# Fitting a nanobody to a helical face of a NusB-like protein

A helical surface that mixes exposed hydrophobic side chains with acidic ones poses a double problem: a binder must cover the greasy patches without stranding the carboxylates beside them. The target here, a NusB/RsmB/TIM44 domain-containing protein from an Alphaproteobacteria bacterium, presented such a surface to a 124-residue nanobody.

Target sequence: MIDNIRHKSIRKKTASRIAAIQILYLHQFNDQPLFESISTYELHYKKFLLEKLDIKELDTNLLSDLLENFNKNTDAYDTIIEKNLSKDWKIGRLGKNELNILRLSIFELKFFKKFDKKTIINEYVSLFNNFCGEPDFANGFLNNVLKSE

Starting nanobody: QVQLQESGGGLVQAGESLRLSCAASGGTSSIRIMGWFRQAPGKEREFVASIGVRTGETYAMDFVKGRFTISRDNSKNTLYLQMNSLKPEDTAVYYCAARKYYGFGILEDKYDYWGQGTQVTVSS

Backbone model:
């Protein structure tokens, strides 16, 4: 029972991160207010995510924290991203999902600081792989971020 | 356990102004969105305006844009609705509502806590 609860709790948190990525993509792709994209996602897409992960609901507090705080520190996130990209890369070469996943990872690692750092790195490497197909890039990037003081 | 108490309703003439207040108490740190709804006699309750408690973001329906302003005093946990240029069709019971989760304030079924309402009557 305890192990079963922890597995479901982990899936709920992963679901919230997936939902945040998908909502932010809708927001930026459609050039519409964030609140409208949240409503679109909840009405049309959330049920498929919940079914896929075999959960009744995602971690709504985590999703709220991710979305509420995303825009507050975008310049700070992007500054950190630029410092940790390889020399030949510029932030402008990243696609919307790539950029937003890295931004969310910086938020959780450097600003939010609610979960274990290794857990967050593993989560965001997996998310970057699933959305963008580049897990080694994400792993190298996030370990560079982590080694900063 | 969050408790919402509206005040400031009353009888006014068309063209006049009212300011509604909603005092929030009891575990309010979990609240992310607050909003105003209204219900005219014989009609369904409808969304008026909402504000993000932590973000300050506001949204208001077109039928009240330019006339109604939603605001909040974070230090007092008090929500306001400034209603200017009132019309007879604004006559309704106005409800304060609060929700725990970040999202679009228009969605009535997502609100967790409700006040008892305050009557606003606008005579022609």
């Amino acid at each position: 029972m305890i192990d079963n609860i922890r597995h479901k709790s982990i899936r709920k948190k992963t679901a919230s991160r997936i939902a945040a990525i998908q909502i932010l993509y809708l927001h930026q792709f459609n050039d519409q207010p964030l609140f409208e994209s949240i409503s679109t996602y909840e009405l049309h897409y959330k049920k498929f995510l919940l079914e896929k992960l075999d959960i009744k609901e995602l971690d709504t507090n985590l999703l709220s924290d991710l979305l509420e705080n995303f825009n507050k520190n975008t310049d700070a996130y992007d500054t950190i991203i630029e410092k940790n990209l390889s020399k030949d890369w510029k932030i402008g070469r990243l696609g919307k999902n790539e950029l937003n996943i890295l931004r969310l990872s910086i938020f959780e690692l450097k600003f939010f600081k609610k979960f274990d750092k290794k857990t967050i790195i593993n989560e965001y490497v997996s998310l970057f792989n699933n959305f963008c197909g580049e897990p080694d890039f994400a792993n190298g990037f996030l370990n560079n971020v982590l080694k900063s003081e | 356990q969050v408790q919402l108490q509206e005040s400031g309703g009353g009888l006014v003439q068309a063209g006049e102004s009212l300011r509604l207040s909603c005092a929030a108490s009891g575990g309010t740190s979990s609240i992310r969105i607050m909003g105003w709804f209204r219900q005219a006699p014989g009609k369904e309750r409808e969304f008026v305006a909402s504000i993000g408690v932590r973000t300050g973001e506001t949204y208001a329906m077109d039928f009240v844009k330019g006339r109604f302003t939603i605001s909040r005093d974070n230090s007092k946990n008090t929500l306001y609705l400034q209603m200017n240029s009132l019309k007879p069709e604004d006559t309704a019971v106005y409800y304060c509502a609060a929700r725990k989760y970040y999202g679009f304030g228009i969605l009535e079924d997502k609100y967790d806590y409700w006040g008892q309402g305050t009557q606003v009557t606008v005579s022609s």

All structures and outcomes were computed, by comparing modelled interfaces, and none was measured. Residues are numbered sequentially along each chain, without an antibody numbering scheme. Mutations always refer to the binder, and each variant was compared with the baseline, the best design up to that point.

## The acidic patch and the aromatic contacts

The first variant combined R32F, E57Y and F104A. Arg32 in CDR1 had formed salt bridges with target Asp65 and Glu68 and touched Ser64. Glu57 in CDR2 and Phe104 in CDR3 had both rested on target Phe35, with Phe104 also reaching Ser39. Predicted binding after these mutations was reduced. No reliable pose emerged, and either the lost charge or the lost ring could have been responsible.

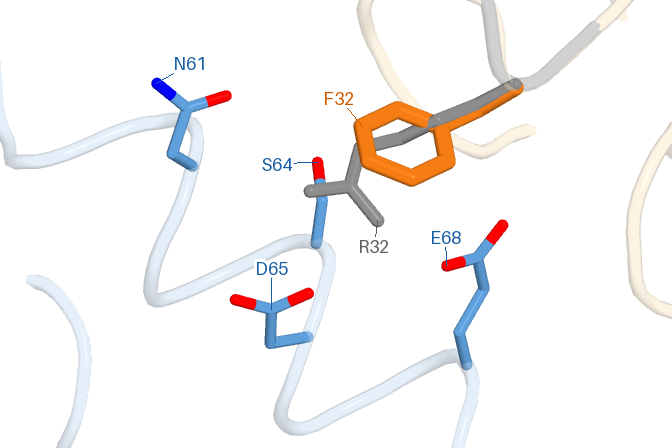
R32F overlaid on the earlier pose near target Ser64, Asp65 and Glu68, with the old side chain gray, the new one orange and target residues blue. Each close-up shows one of several predicted models, with close polar atoms joined by dashes; the description keeps to bonds found in a majority of the models.

F104I changed only the ring lying against target Phe35 and Ser39. If it were made, binding would probably be compromised. The complex could not be modelled with confidence, suggesting that a branched aliphatic chain was a poor substitute for a flat ring.

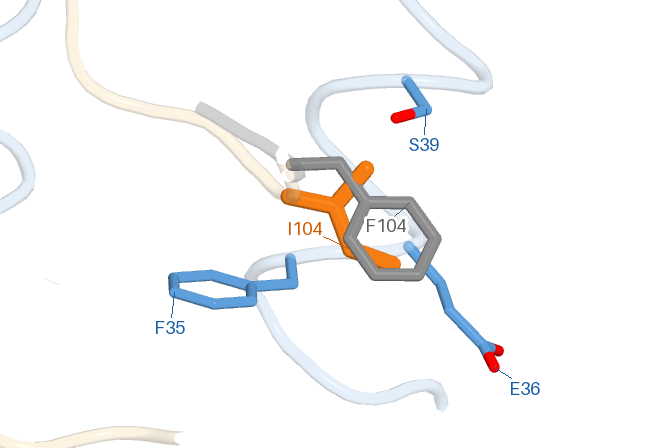
F104I beside target Phe35, Glu36 and Ser39.

R32Y replaced the arginine paired with target Asp65 and Glu68. Computed binding went down, and the placement became uncertain. Tyrosine can donate a hydrogen bond, but these carboxylates probably needed a positive charge.

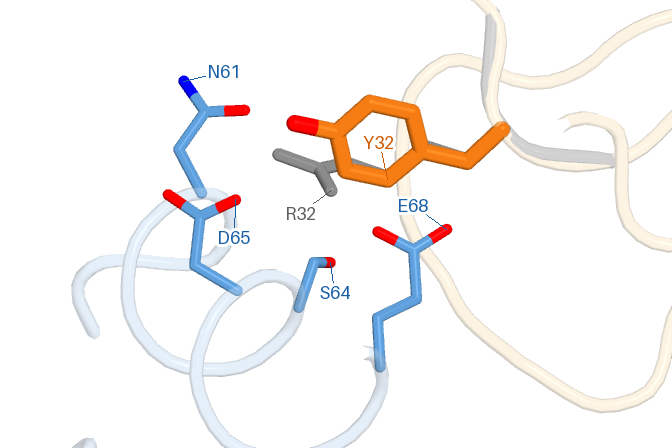
R32Y overlaid on the earlier pose near target Ser64, Asp65 and Glu68.

Y101N and Y102M came together in CDR3. Tyr101 had touched target Thr60, while Tyr102 lay among Phe35, Ile38, Ser64, Leu67 and Glu68, with a backbone hydrogen bond to Ser64. Bearing both, the binder was predicted to bind less strongly. It had no settled pose, perhaps because two broad contact surfaces had gone at once.

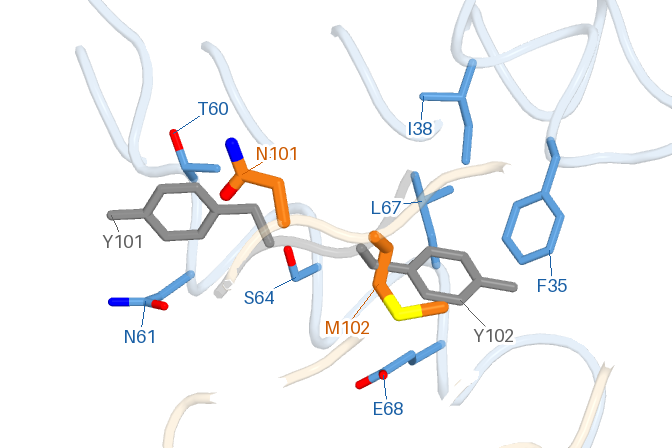
Y101N and Y102M overlaid on the earlier pose near target Phe35, Ile38, Thr60 and Leu67.

Y102S altered just the tyrosine nestled against target Phe35, Ile38 and Leu67. In this binder, it reduced predicted binding and left the docking unresolved. Serine kept a hydroxyl but presumably could not fill the ring's space.

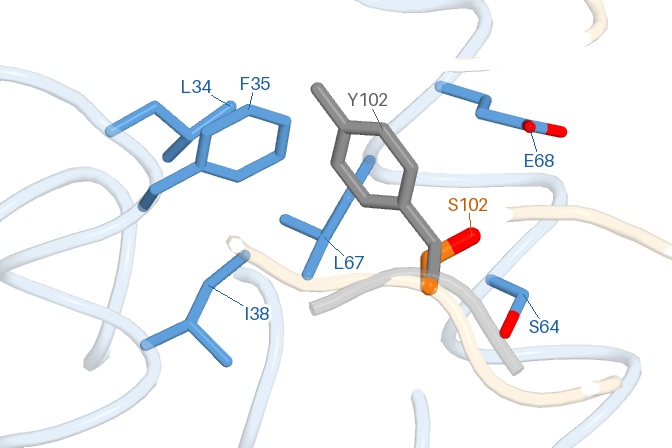
Y102S overlaid on the earlier pose near target Phe35, Ile38 and Leu67.

## The rim of the site

The next variant carried T55Y, Y101L and L107K. Thr55 had grazed target Glu68, Tyr101 had leaned on Thr60, and Leu107 had brushed Ser39 and Glu42. The modelled interaction was weaker than the baseline's. Without a dependable pose, the effects of added bulk, a lost ring and a new charge could not be separated.

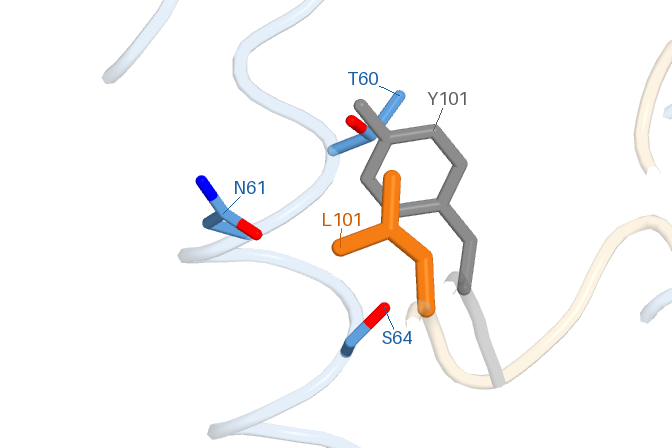
Y101L beside target Thr60, Asn61 and Ser64.

R32N, R54D and E57L replaced both arginines that bridged to target Asp65 and Glu68, along with the glutamate on Phe35. Expected binding after these mutations was lower, with no clear docking. Removing two positive charges and setting an aspartate near the acidic patch plausibly turned attraction into repulsion.

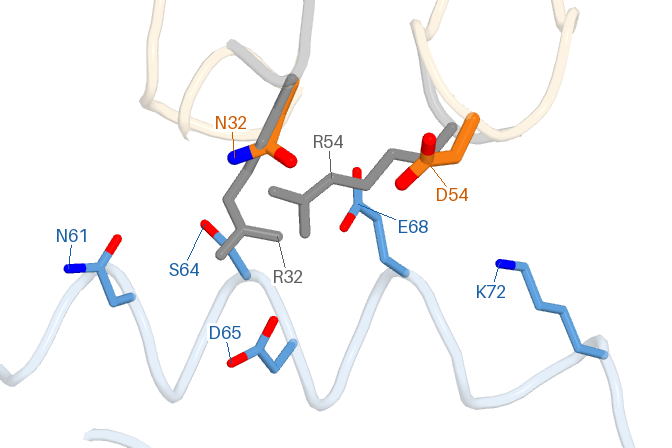
R32N and R54D overlaid on the earlier pose near target Asp65, Glu68 and Lys72.

Y101F removed the hydroxyl from the ring touching target Thr60. If it were made, binding would probably be improved. Phe101 contacted target Ile38, Glu42 and Leu63 as well as Thr60, and binder Arg99 gained a salt bridge with Glu42. The less polar ring apparently settled more easily against this partly hydrophobic surface. This variant became the baseline.

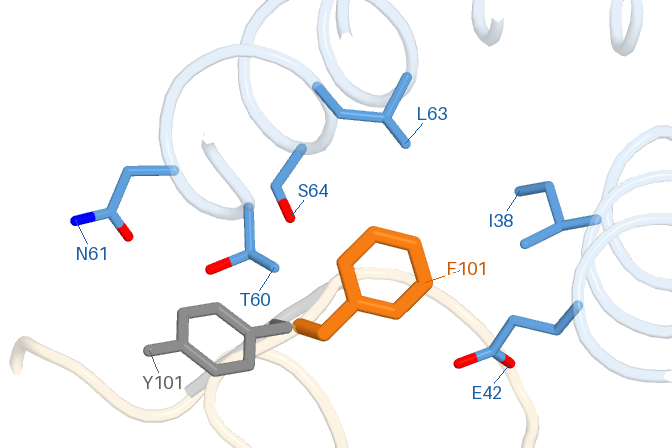
Y101F among target Ile38, Glu42, Thr60 and Leu63.

## CDR2 and CDR3 along the Phe35 helix

R99K, Y102Q and G103R were combined. Arg99 had paired with target Glu42, Tyr102 had filled its place by Phe35 and Leu67, and Gly103 had skimmed Ile38. Computed binding fell sharply, and no credible pose remained. Losing the ring fitted the earlier results at 102, though arginine might also have crowded position 103.

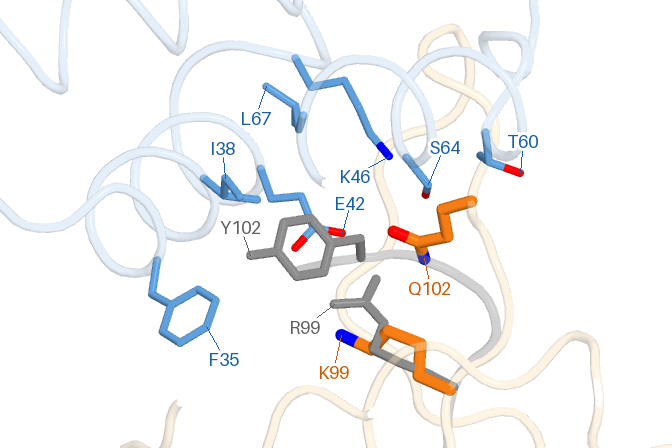
Y102Q and R99K overlaid on the earlier pose near target Phe35, Ile38, Glu42 and Leu67.

L107I reshaped a side chain that now lay against target Leu43. Bearing it, the binder was predicted to bind far less strongly. The pose became unreliable, and the contacts did not explain so large a response to so conservative a mutation.

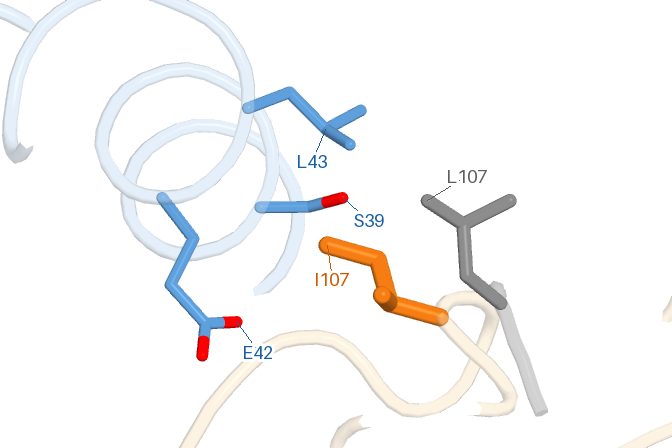
L107I overlaid on the earlier pose near target Ser39, Glu42 and Leu43.

R54N, E57H and L107Q changed a salt bridge partner of target Glu68, a contact with Phe35 and a contact with Leu43, respectively. Together they greatly reduced modelled binding. No firm arrangement was found, possibly reflecting the loss of both an ion pair and a hydrophobic contact.

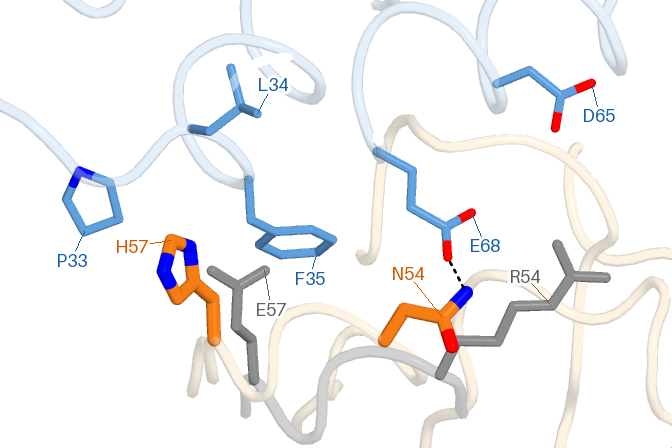
R54N and E57H near target Phe35, Asp65 and Glu68.

Y59R, Y102L and F104L followed. Tyr59 had been at the edge of target Glu36, and the other two rings had both contacted Phe35. The predicted interaction was much weaker than the baseline's and lacked a trustworthy pose. Leucine preserved hydrophobicity, so ring shape may have mattered, although Y59R clouded that reading.

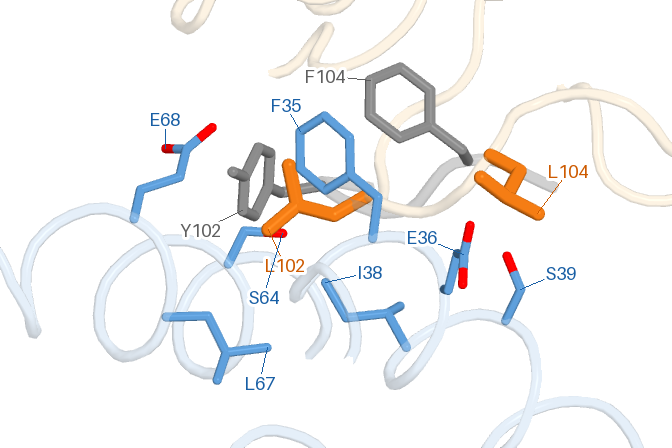
Y102L and F104L near target Phe35, Ile38, Ser39 and Leu67.

G103S and F104H altered the glycine skimming target Ile38 and the ring on Phe35. Predicted binding after this pair was improved. Ser103 hydrogen-bonded to target Glu42, while His104 contacted Phe35 and Ser39 and made a backbone hydrogen bond to the latter. Binder Arg54 regained its bridge to Asp65 and Thr55 settled on Glu68, though Phe101 left Ile38. Adding polar contacts while keeping a flat ring may have helped, but neither mutation was tested alone. Both entered the baseline.

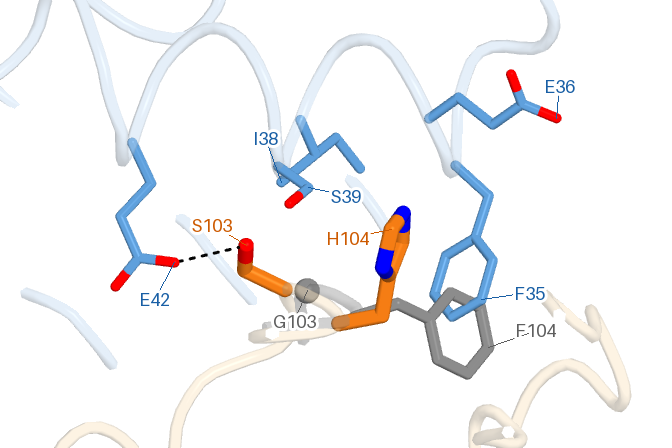
F104H and G103S beside target Phe35, Ile38, Ser39 and Glu42.

## The flanks of CDR3

I106F and L107I were paired. Ile106 had no persistent target contact, and Leu107 now only grazed target Leu43. If both were made, binding would probably be severely compromised. The model gave no convincing pose, perhaps because this loop arrangement could not accommodate the new shapes.

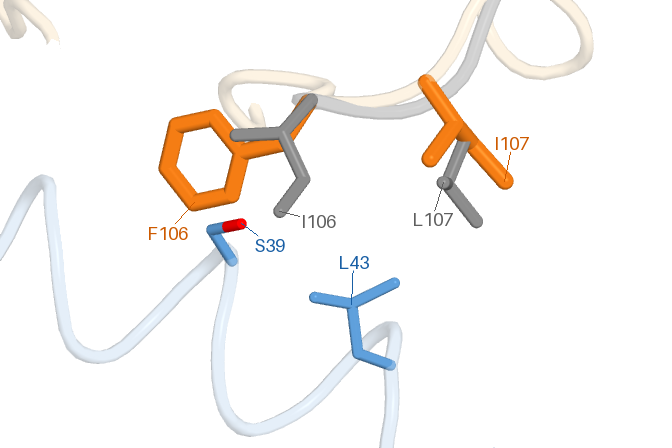
I106F and L107I overlaid on the earlier pose near target Ser39 and Leu43.

The next variant repeated I106F and L107I on the same baseline and added R99S, replacing the arginine bridged to target Glu42. Computed binding rose greatly, and the pose shifted. Ser99 made no lasting contact, but Phe106 lay on target Phe35 and Ser39, with a backbone hydrogen bond to Ser39, and Ile107 met Ser39, Glu42 and Leu43. Binder Ser50 reached Phe35, and Tyr59 gained contact with Pro33 and a hydrogen bond to Glu36. Glu57 left Phe35, and Phe101 left Glu42 and Leu63.

Only R99S distinguished this variant from the previous one, so it was decisive in this combination. Shortening the side chain may have freed CDR3 to repack, outweighing the lost salt bridge. All three mutations were carried forward.

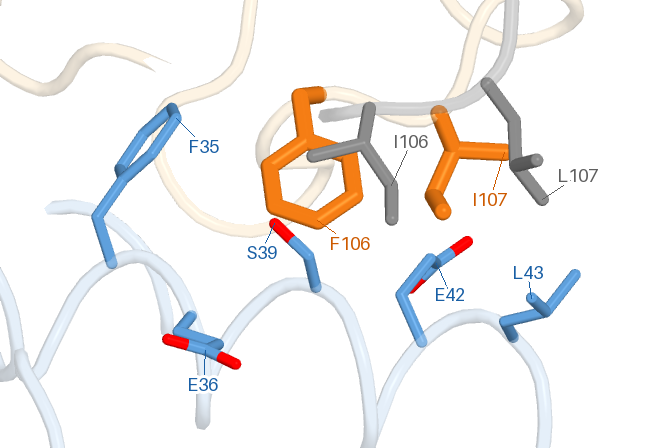
I106F and L107I near target Phe35, Ser39, Glu42 and Leu43, with the old binder overlaid on the new pose.

## The Pro33 and Asn71 edges

Y59D came with F101Y. Tyr59 had covered target Pro33, Phe35 and Glu36, hydrogen-bonding to the last, and Phe101 had touched Thr60 and Asn61. Bearing both, the binder was expected to bind far less strongly. Its placement was uncertain. Aspartate could have repelled Glu36, and the restored hydroxyl at 101 may have added to the cost.

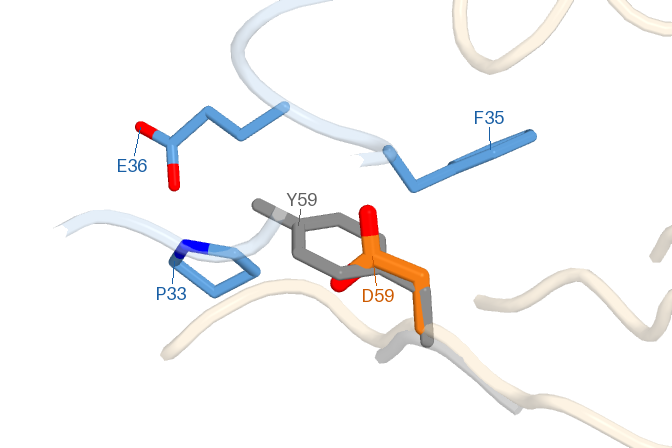
Y59D overlaid on the earlier pose near target Pro33, Phe35 and Glu36.

E57R reversed the charge of a residue in marginal contact with target Asn71. It markedly reduced predicted binding and left no well-defined pose. That faint contact did not explain the loss, though repulsion from binder Arg54 or target Lys72 was conceivable.

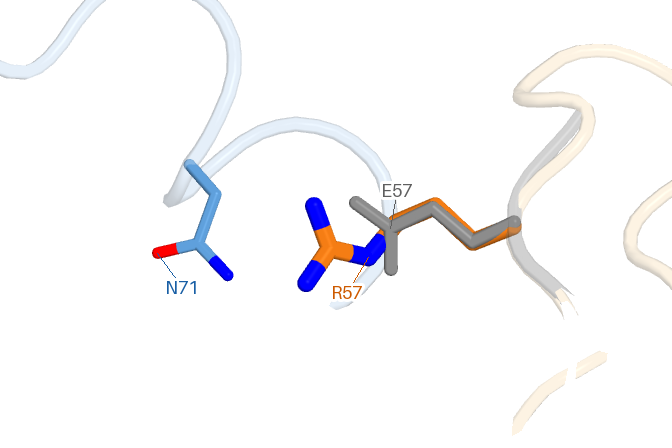
E57R overlaid on the earlier pose near target Asn71.

## What the target asks of a binder

The best design carried R99S, Y101F, G103S, F104H, I106F and L107I. Its modelled interface was confident, and its predicted binding was far better than the starting design's.

Final nanobody: QVQLQESGGGLVQAGESLRLSCAASGGTSSIRIMGWFRQAPGKEREFVASIGVRTGETYAMDFVKGRFTISRDNSKNTLYLQMNSLKPEDTAVYYCAASKFYSHGFIEDKYDYWGQGTQVTVSS

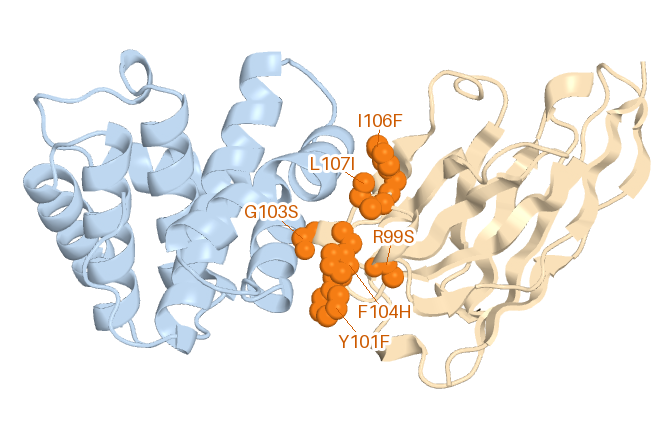
The final complex, with the target pale blue, the binder pale orange and side chains that differ from the start shown as orange spheres.

The predictions favored aromatic cover around target Phe35, supplied by binder Tyr102, Phe106 and Tyr59, with Tyr102 also reaching Ile38 and Leu67. They favored positive charge at binder positions 32 and 54, facing target Asp65 and Glu68. In the final pose, Phe101 and His104 lay on target Thr60, Ser103 hydrogen-bonded to Ser64, and hydrophobic Ile107 reached Leu43. A small residue at 99 suited this arrangement, in which binder Lys110 paired with target Glu42, although close to the like-charged Lys46.

The predictions argued against removing the rings at 102 and 104, neutralizing Arg32, placing arginine at 57 and, less directly, setting acids opposite the target's carboxylates. They favored Phe106 and Ile107 only when accompanied by Ser99, so those three are best treated as a unit.